The target is 5-formyltetrahydrofolate cyclo-ligase from Megamonas.

Target sequence: MQTQLTKNKKTQRKFFLEQRRALCTSDREMYSKQIIQKVINSAQYQKSTVCFLFAAMKDEVQTKELILDALRAGKRVCLPYITDKKNGLMEATEISSFDELIVGAYGILSVNENNLRFVNPQDIDFILVPGVGFDKRGYRLGMGGGFYDRYLPKAINAYLTAVIYNCQLADTVVIDEYDAKVDAIFTEKESIIL

Starting nanobody sequence, numbered sequentially along the chain: QVQLVESGGGLVQAGGSLRLSCVVSGSDLSIYRAGWYRQAPGKQRELVAAINTRGTIYYVDSVKGRFTISKDNAKKTVYLQMNSLKPEDTADYFCNLRNLLDYGENVWGQGTQVTVSS

Computed backbone of the complex, before any changes:
Amino acid sequence: MQTQLTKNKKTQRKFFLEQRRALCTSDREMYSKQIIQKVINSAQYQKSTVCFLFAAMKDEVQTKELILDALRAGKRVCLPYITDKKNGLMEATEISSFDELIVGAYGILSVNENNLRFVNPQDIDFILVPGVGFDKRGYRLGMGGGFYDRYLPKAINAYLTAVIYNCQLADTVVIDEYDAKVDAIFTEKESIIL
Amino acid sequence: QVQLVESGGGLVQAGGSLRLSCVVSGSDLSIYRAGWYRQAPGKQRELVAAINTRGTIYYVDSVKGRFTISKDNAKKTVYLQMNSLKPEDTADYFCNLRNLLDYGENVWGQGTQVTVSS
Repeated sequence: MQTQLTKNKKTQRKFFLEQRRALCTSDREMYSKQIIQKVINSAQYQKSTVCFLFAAMKDEVQTKELILDALRAGKRVCLPYITDKKNGLMEATEISSFDELIVGAYGILSVNENNLRFVNPQDIDFILVPGVGFDKRGYRLGMGGGFYDRYLPKAINAYLTAVIYNCQLADTVVIDEYDAKVDAIFTEKESIIL
Repeated sequence: QVQLVESGGGLVQAGGSLRLSCVVSGSDLSIYRAGWYRQAPGKQRELVAAINTRGTIYYVDSVKGRFTISKDNAKKTVYLQMNSLKPEDTADYFCNLRNLLDYGENVWGQGTQVTVSS
């Protein structure tokens, strides 16, 4: 029973990763700017004081402008730090400037582990949520490591906003009983408030 | 003017059970993140359990498997079932509602005392 669910999730991940990879660099840049502007203009982001964001991988929606906007607005900005890779655990760690980020594995910007300032998940009021795909009900298909699935329930007071390219928006994603649901999804084509 | 009234506290022996209730008036319970906090004398208030508008449930580690949060939207009531109680669960228990669409709306009850004797 669980074997068929796992195979269906793997198949969906592969499909959406292929769709995302097919975007050219200029489209990614253009769509990312459009999507991030929607987040910046949203009431829930504007009213938030403690944001848990992410530093995007190359093919994800690019988040640098959002991180800079949040810092300029005087918000507390947190990024993920993996504390236990084997068990899929992470924490939110605060940064004071974009310059604190260092080049990590595969050229991806990472937090400086010599300057960790963990934030209580209950203090976070806004989370930008990555994913491989989302459906219009708000359910997320992640990369399979379970980091956000384990973290998001702890951030019980946070408004959850997904950012994806429109090609990652599905009719239905494969879910189980414990899969997290977001409050909003922004793509370059749509704004879905749930 | 949302108001919360807690009940169900009291004195119980270790290993016993209590069920706390929080009755909500003045609004629709379904729009809130509902939570139970506790505060022992001289300690900071801590979140014990919560259920949000997405249906996500949180428990602090010290109560996992022993406490169950639930809500009944029709009765406008939030519950905390507390089983296998320990002396360290002794505290004032407070119901809290937060509106994630209106950050200024954060409502507290007056609390109900739970005392667990050994």

All structures and outcomes here come from computational prediction, and none is measured in an assay.

The first step, R98W/L100F, puts aromatic rings at two positions in the binder's CDR3 that both rest against target N157. The modeled complex suggests that the pair greatly loosens binding relative to the starting design, which remains the template, the best design so far. The variant has no reliable placement on the target. Crowding is a possible cause, but neither substitution can be blamed alone.

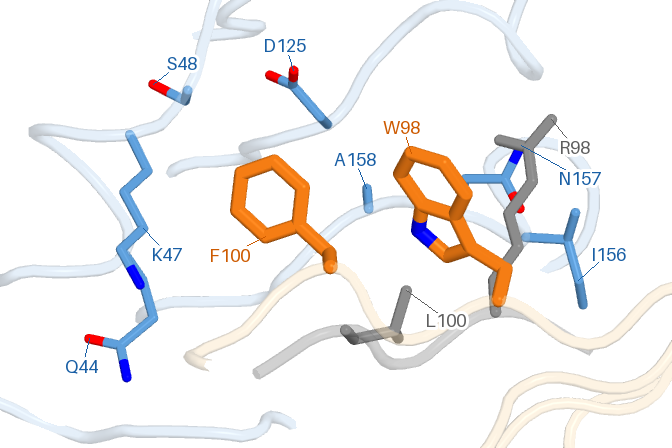
R98W/L100F near target D125, I156 and N157, with old side chains gray, new ones orange and target residues blue. Each close-up shows one of several predicted models, with close polar atoms joined by dashes; the description keeps to bonds found in a majority of the models.

R54E reverses a charge in CDR2. The arginine forms a salt bridge with target D183, hydrogen-bonds to the target backbone at A158 and K181, and touches L160 and V182. The predicted result is a large loss of binding, with no dependable bound structure. Glutamate cannot donate those hydrogen bonds and would probably be repelled by D183.

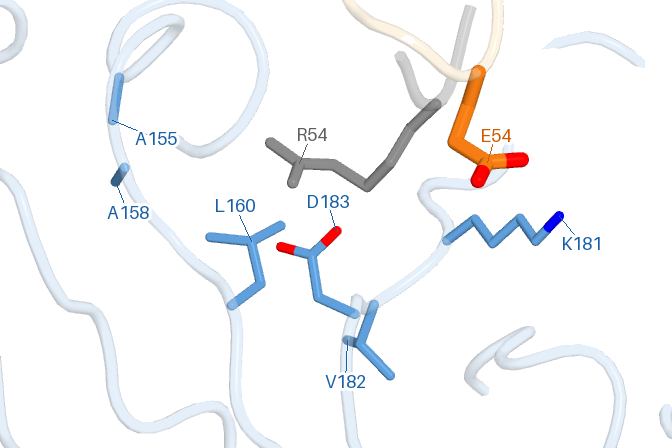
R54E laid onto the template's pose, near target A158, L160, K181 and D183.

Y58Q replaces a CDR2 tyrosine that lies against target K154 and I156. Applied to the template, it is predicted to disfavor binding, and the binder's position becomes uncertain. A flexible, polar glutamine probably covers the isoleucine less well than a broad ring does.

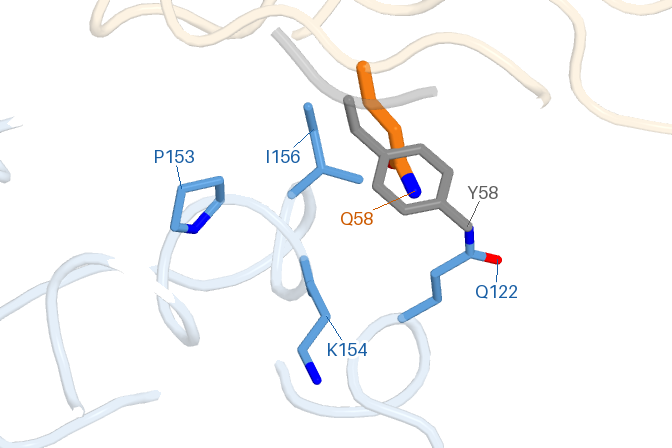
Y58Q beside target Q122, P153, K154 and I156.

R33L alters CDR1, where arginine touches target I156 and hydrogen-bonds to target N157. In the computed complex, the variant binds far less favorably than the template and finds no convincing orientation. Leucine offers nonpolar surface but no side-chain hydrogen bond, which suggests that the polar link to N157 matters.

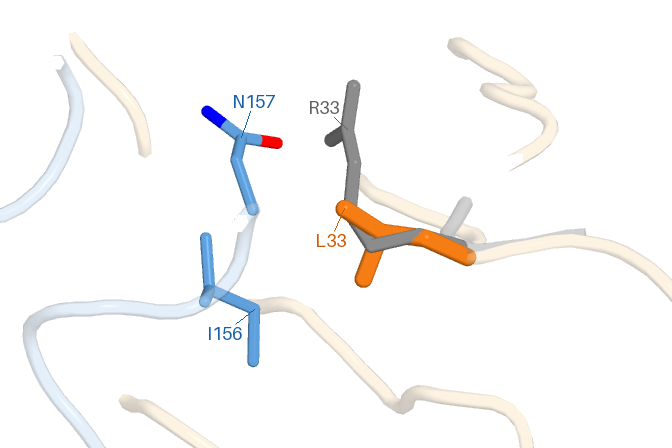
R33L beside target I156 and N157.

R98S shortens the CDR3 arginine that leans on target N157. If this substitution is made, binding is expected to be much poorer. No trustworthy contacts emerge, though serine may be too small or too polar to support this part of the loop.

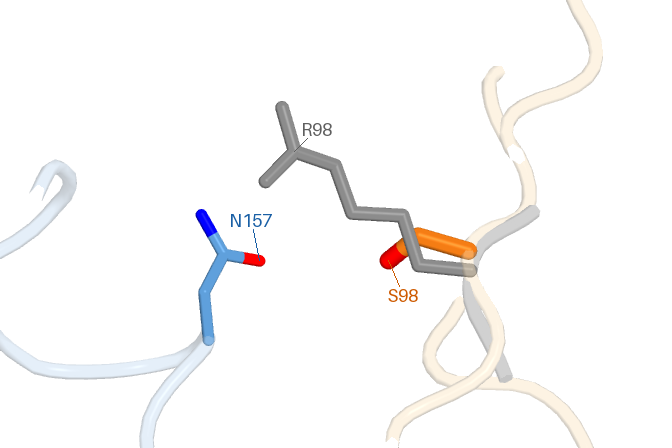
R98S beside target N157.

L101A trims a CDR3 leucine in contact with target Y159. The modeled complex suggests that it tightens binding, and the variant becomes the template. Alanine still meets Y159, and its backbone gains a hydrogen bond to target Q44. Elsewhere, binder R54 loses its packing against target V182, as does binder R98 against target N157. The smaller side chain plausibly lets the main chain approach Q44.

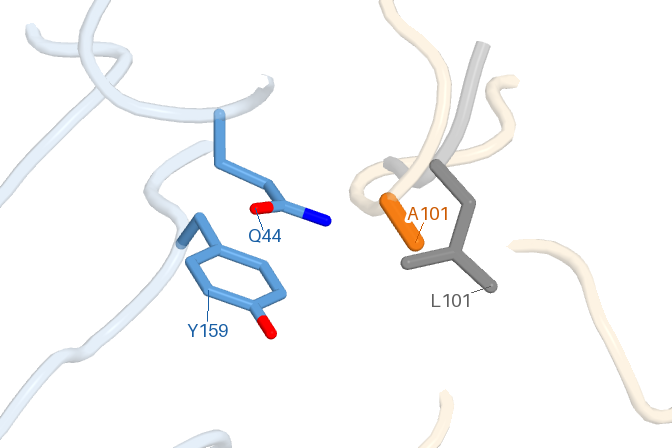
L101A beside target Q44 and Y159.

Y103E introduces an acid in CDR3 where the template's tyrosine rests on target K47. The computed verdict is a large loss of binding, and the bound arrangement is unresolved. Although a lysine might seem to invite glutamate, target D125 is also close and may repel it.

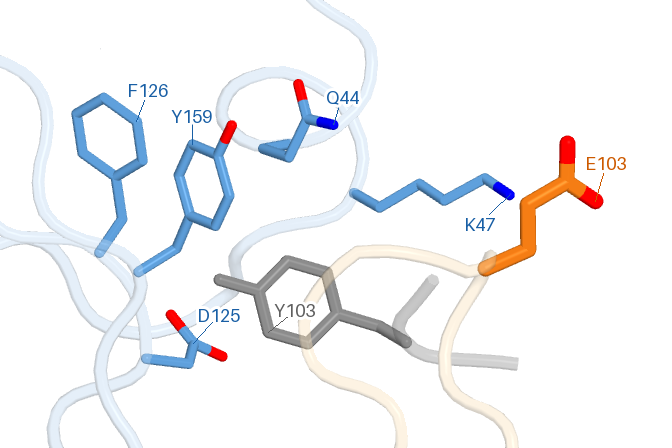
Y103E laid onto the template's pose, near target Q44, K47 and D125.

Y103R exchanges the same tyrosine, still against target K47, for a basic residue. Applied to the template, it is predicted to be roughly neutral for binding and is not kept. Arginine preserves the K47 contact, while binder R54 regains its contact with target V182. The long arginine stem can apparently stand in for the ring.

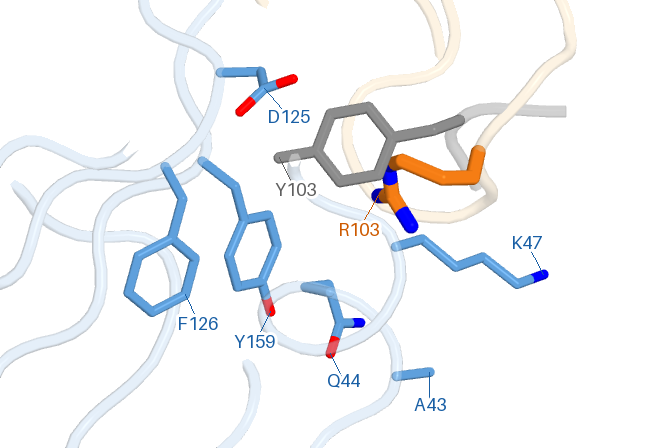
Y103R near target Q44, K47, D125 and Y159.

R54E is now made on the template carrying A101, where the arginine pairs with target D183, touches L160 and hydrogen-bonds to the A158 backbone. In the model, this variant binds far less favorably than the template and cannot be placed with confidence. As before, an acid seems ill suited to a site offering a carboxylate and backbone carbonyls.

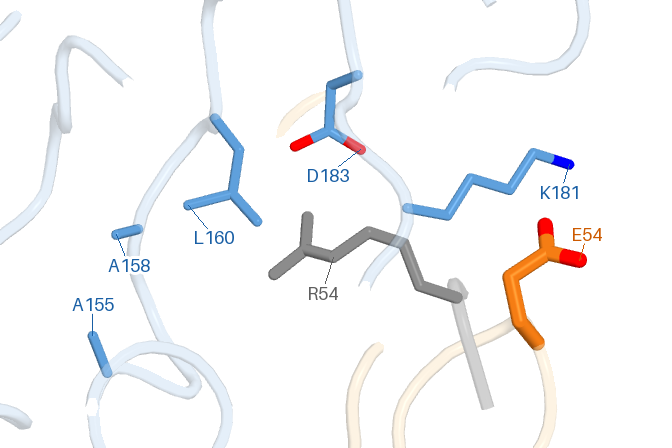
R54E near target A155, A158, L160 and D183.

R98Y/L100Y installs two tyrosines near target N157, which binder L100 contacts and binder R98 now only grazes. With both substitutions, binding is expected to be much poorer, and the complex is poorly defined. The resemblance to R98W/L100F suggests that two rings fit badly here, without showing which is at fault.

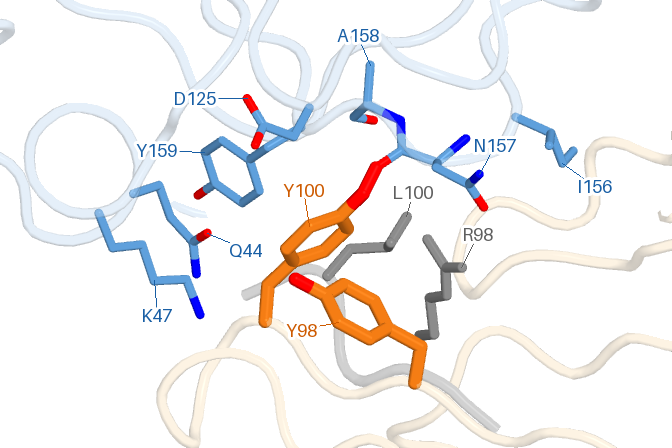
R98Y/L100Y near target D125, I156, N157 and Y159.

R33Y/R98S removes two binder arginines, the first hydrogen-bonded to target N157 and the second just brushing it. The modeled complex suggests much looser binding, with no reliable docking geometry. Each position has already proved sensitive on its own, so either substitution or both could be responsible.

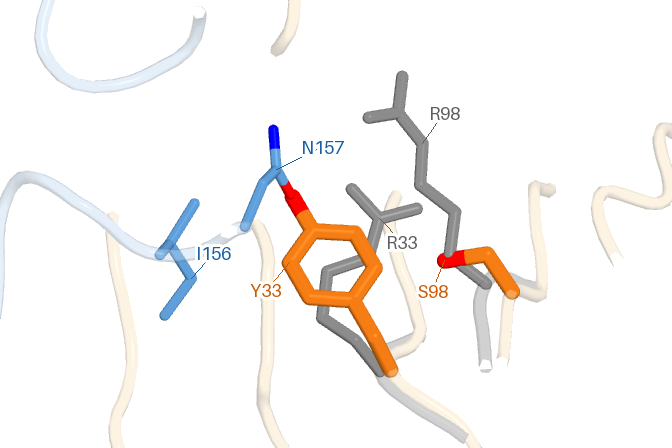
R33Y/R98S laid onto the template's pose, beside target I156 and N157.

Y103R/G104D changes the tyrosine lying on target K47 together with a neighboring glycine that has no consistent target contact. The prediction is a gain in binding, and both substitutions join the template. Binder R103 touches K47, hydrogen-bonds to target T49 and forms a salt bridge with target D125, while binder D104 forms another with K47. Because Y103R alone makes little difference, the gain seems to need G104D, by itself or in concert with the arginine. Two opposite charges on the binder now complement two on the target.

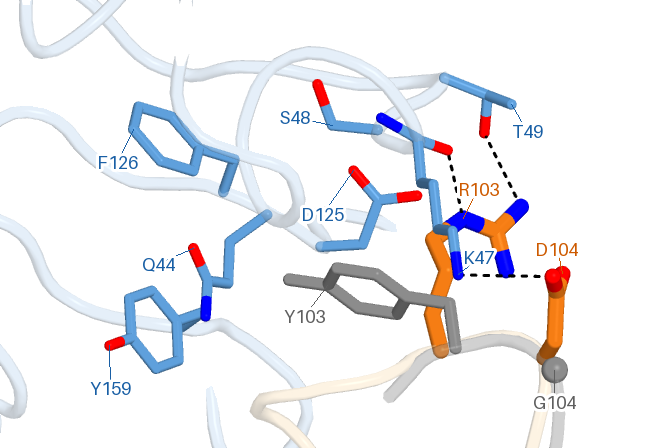
Y103R/G104D near target K47, T49 and D125.

N52D turns a CDR2 amide resting on target I156 into a carboxylate of similar shape. Applied to the template, it is predicted to disfavor binding strongly. The aspartate holds no lasting target contact, and binder T56 also leaves I156, which binder framework residue L47 now touches. Binder R54 shifts toward target K181, giving up its hydrogen bond to A158 and its packing against D183. A charge beside the hydrophobic isoleucine probably unsettles the whole loop.

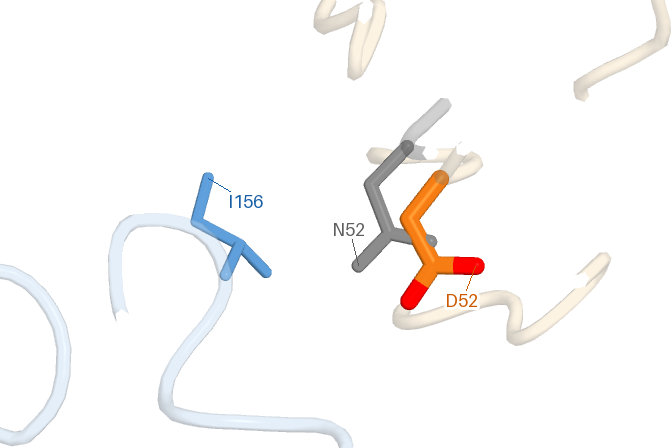
N52D beside target I156.

L100A cuts back the CDR3 leucine that sits against target N157. In the computed complex, the variant binds far less favorably than the template and lacks a credible bound position. Leucine probably supplies packing that a methyl group cannot, even though the same trimming is favored at neighboring position 101.

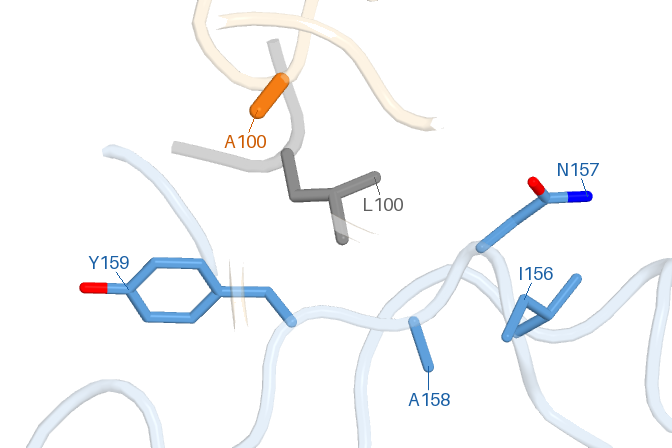
L100A near target I156, N157, A158 and Y159.

T56S removes a methyl group from a CDR2 threonine touching target P153 and I156. With this substitution, binding is expected to be better, and it is carried forward. Serine keeps only the P153 contact, but two hydrogen bonds to the target backbone appear, from binder N52 to I156 and from binder R54 to A155. Less bulk may allow these neighbors to seat more closely.

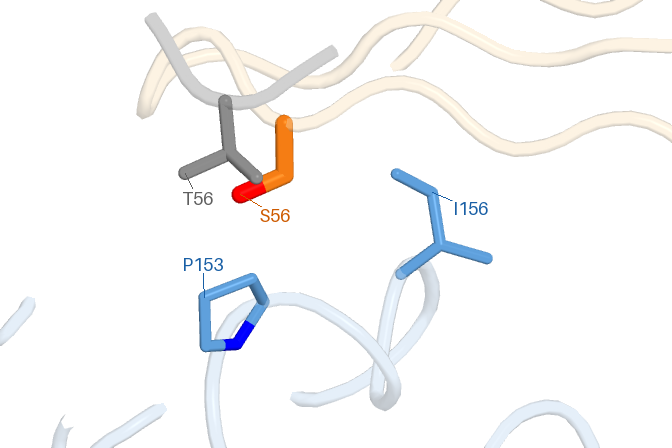
T56S beside target P153 and I156.

A101E replaces the CDR3 alanine that touches target Y159 and bonds through its backbone to target Q44. The predicted effect is a loss of binding, so alanine stays. Glutamate retains both interactions, and the contacts therefore do not explain the result. A preference for a small side chain would fit both this step and L101A.

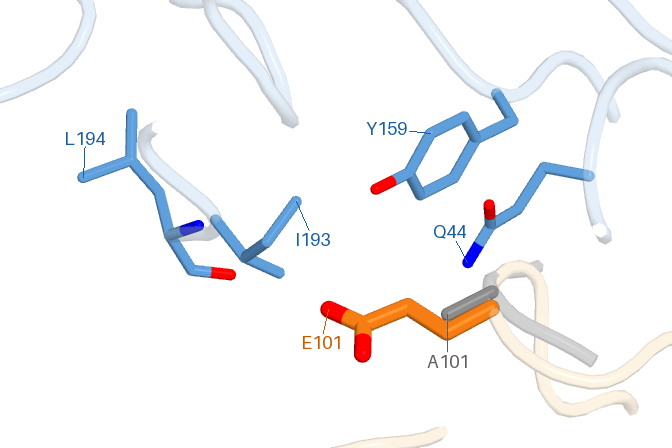
A101E near target Q44, Y159, I193 and L194.

R98L puts leucine in place of the CDR3 arginine that only skims target N157. The modeled complex suggests tighter binding, and the variant becomes the template. Leucine makes no persistent target contact, but binder R103 gains a hydrogen bond to the backbone of target D125. The benefit is probably indirect: a medium-sized aliphatic group may support the loop better than serine or a ring. Those alternatives, however, appear only on earlier templates, and the rings only alongside substitutions at position 100.

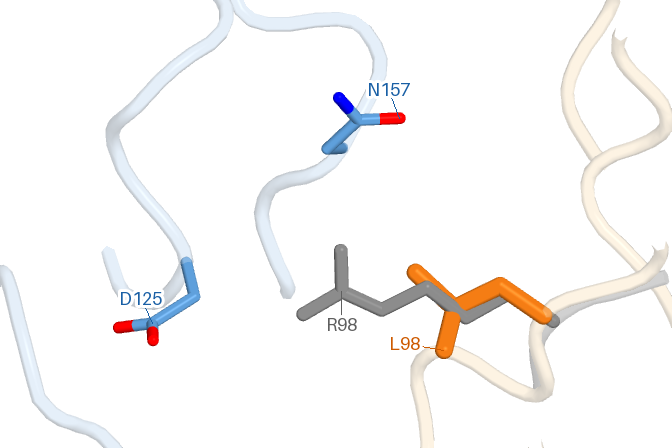
R98L near target D125 and N157.

The best design overall carries T56S/R98L/L101A/Y103R/G104D. It is predicted to bind far better than the starting nanobody, and its interface is modeled with confidence.

Final sequence: QVQLVESGGGLVQAGGSLRLSCVVSGSDLSIYRAGWYRQAPGKQRELVAAINTRGSIYYVDSVKGRFTISKDNAKKTVYLQMNSLKPEDTADYFCNLLNLADRDENVWGQGTQVTVSS

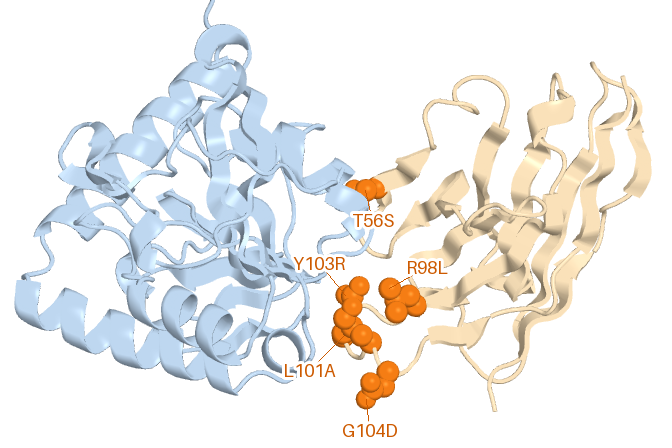
The whole final complex, with the target pale blue, the binder pale orange and side chains that differ from the start shown as orange spheres.

The predictions favor a binder that grips the target from P153 to L160 with both hydrogen bonds and close packing. Binder R54 supplies a long cationic donor for target D183 and the backbone of A155 and A158. Target I156 is best met by neutral N52 and aromatic Y58, which also hydrogen-bonds to target Q122. Target N157 takes a hydrogen bond from binder R33 and packing from binder L100. Small residues are preferred at binder positions 56 and 101: serine against target P153, and alanine against target Y159 with its backbone bonded to target Q44.

In CDR3, the predictions also favor complementary polar groups. Binder D102 and D104 pair with target K47, while binder R103 ends up lying against target D125 and bonding to the backbone of D125 and N157. Leucine suits binder position 98, apparently as loop support. The changes to avoid in the binder are acids at 52, 54, 101 or 103, loss of the arginine at 33 or the ring at 58, serine at 98, alanine at 100, and paired aromatic rings at 98 and 100.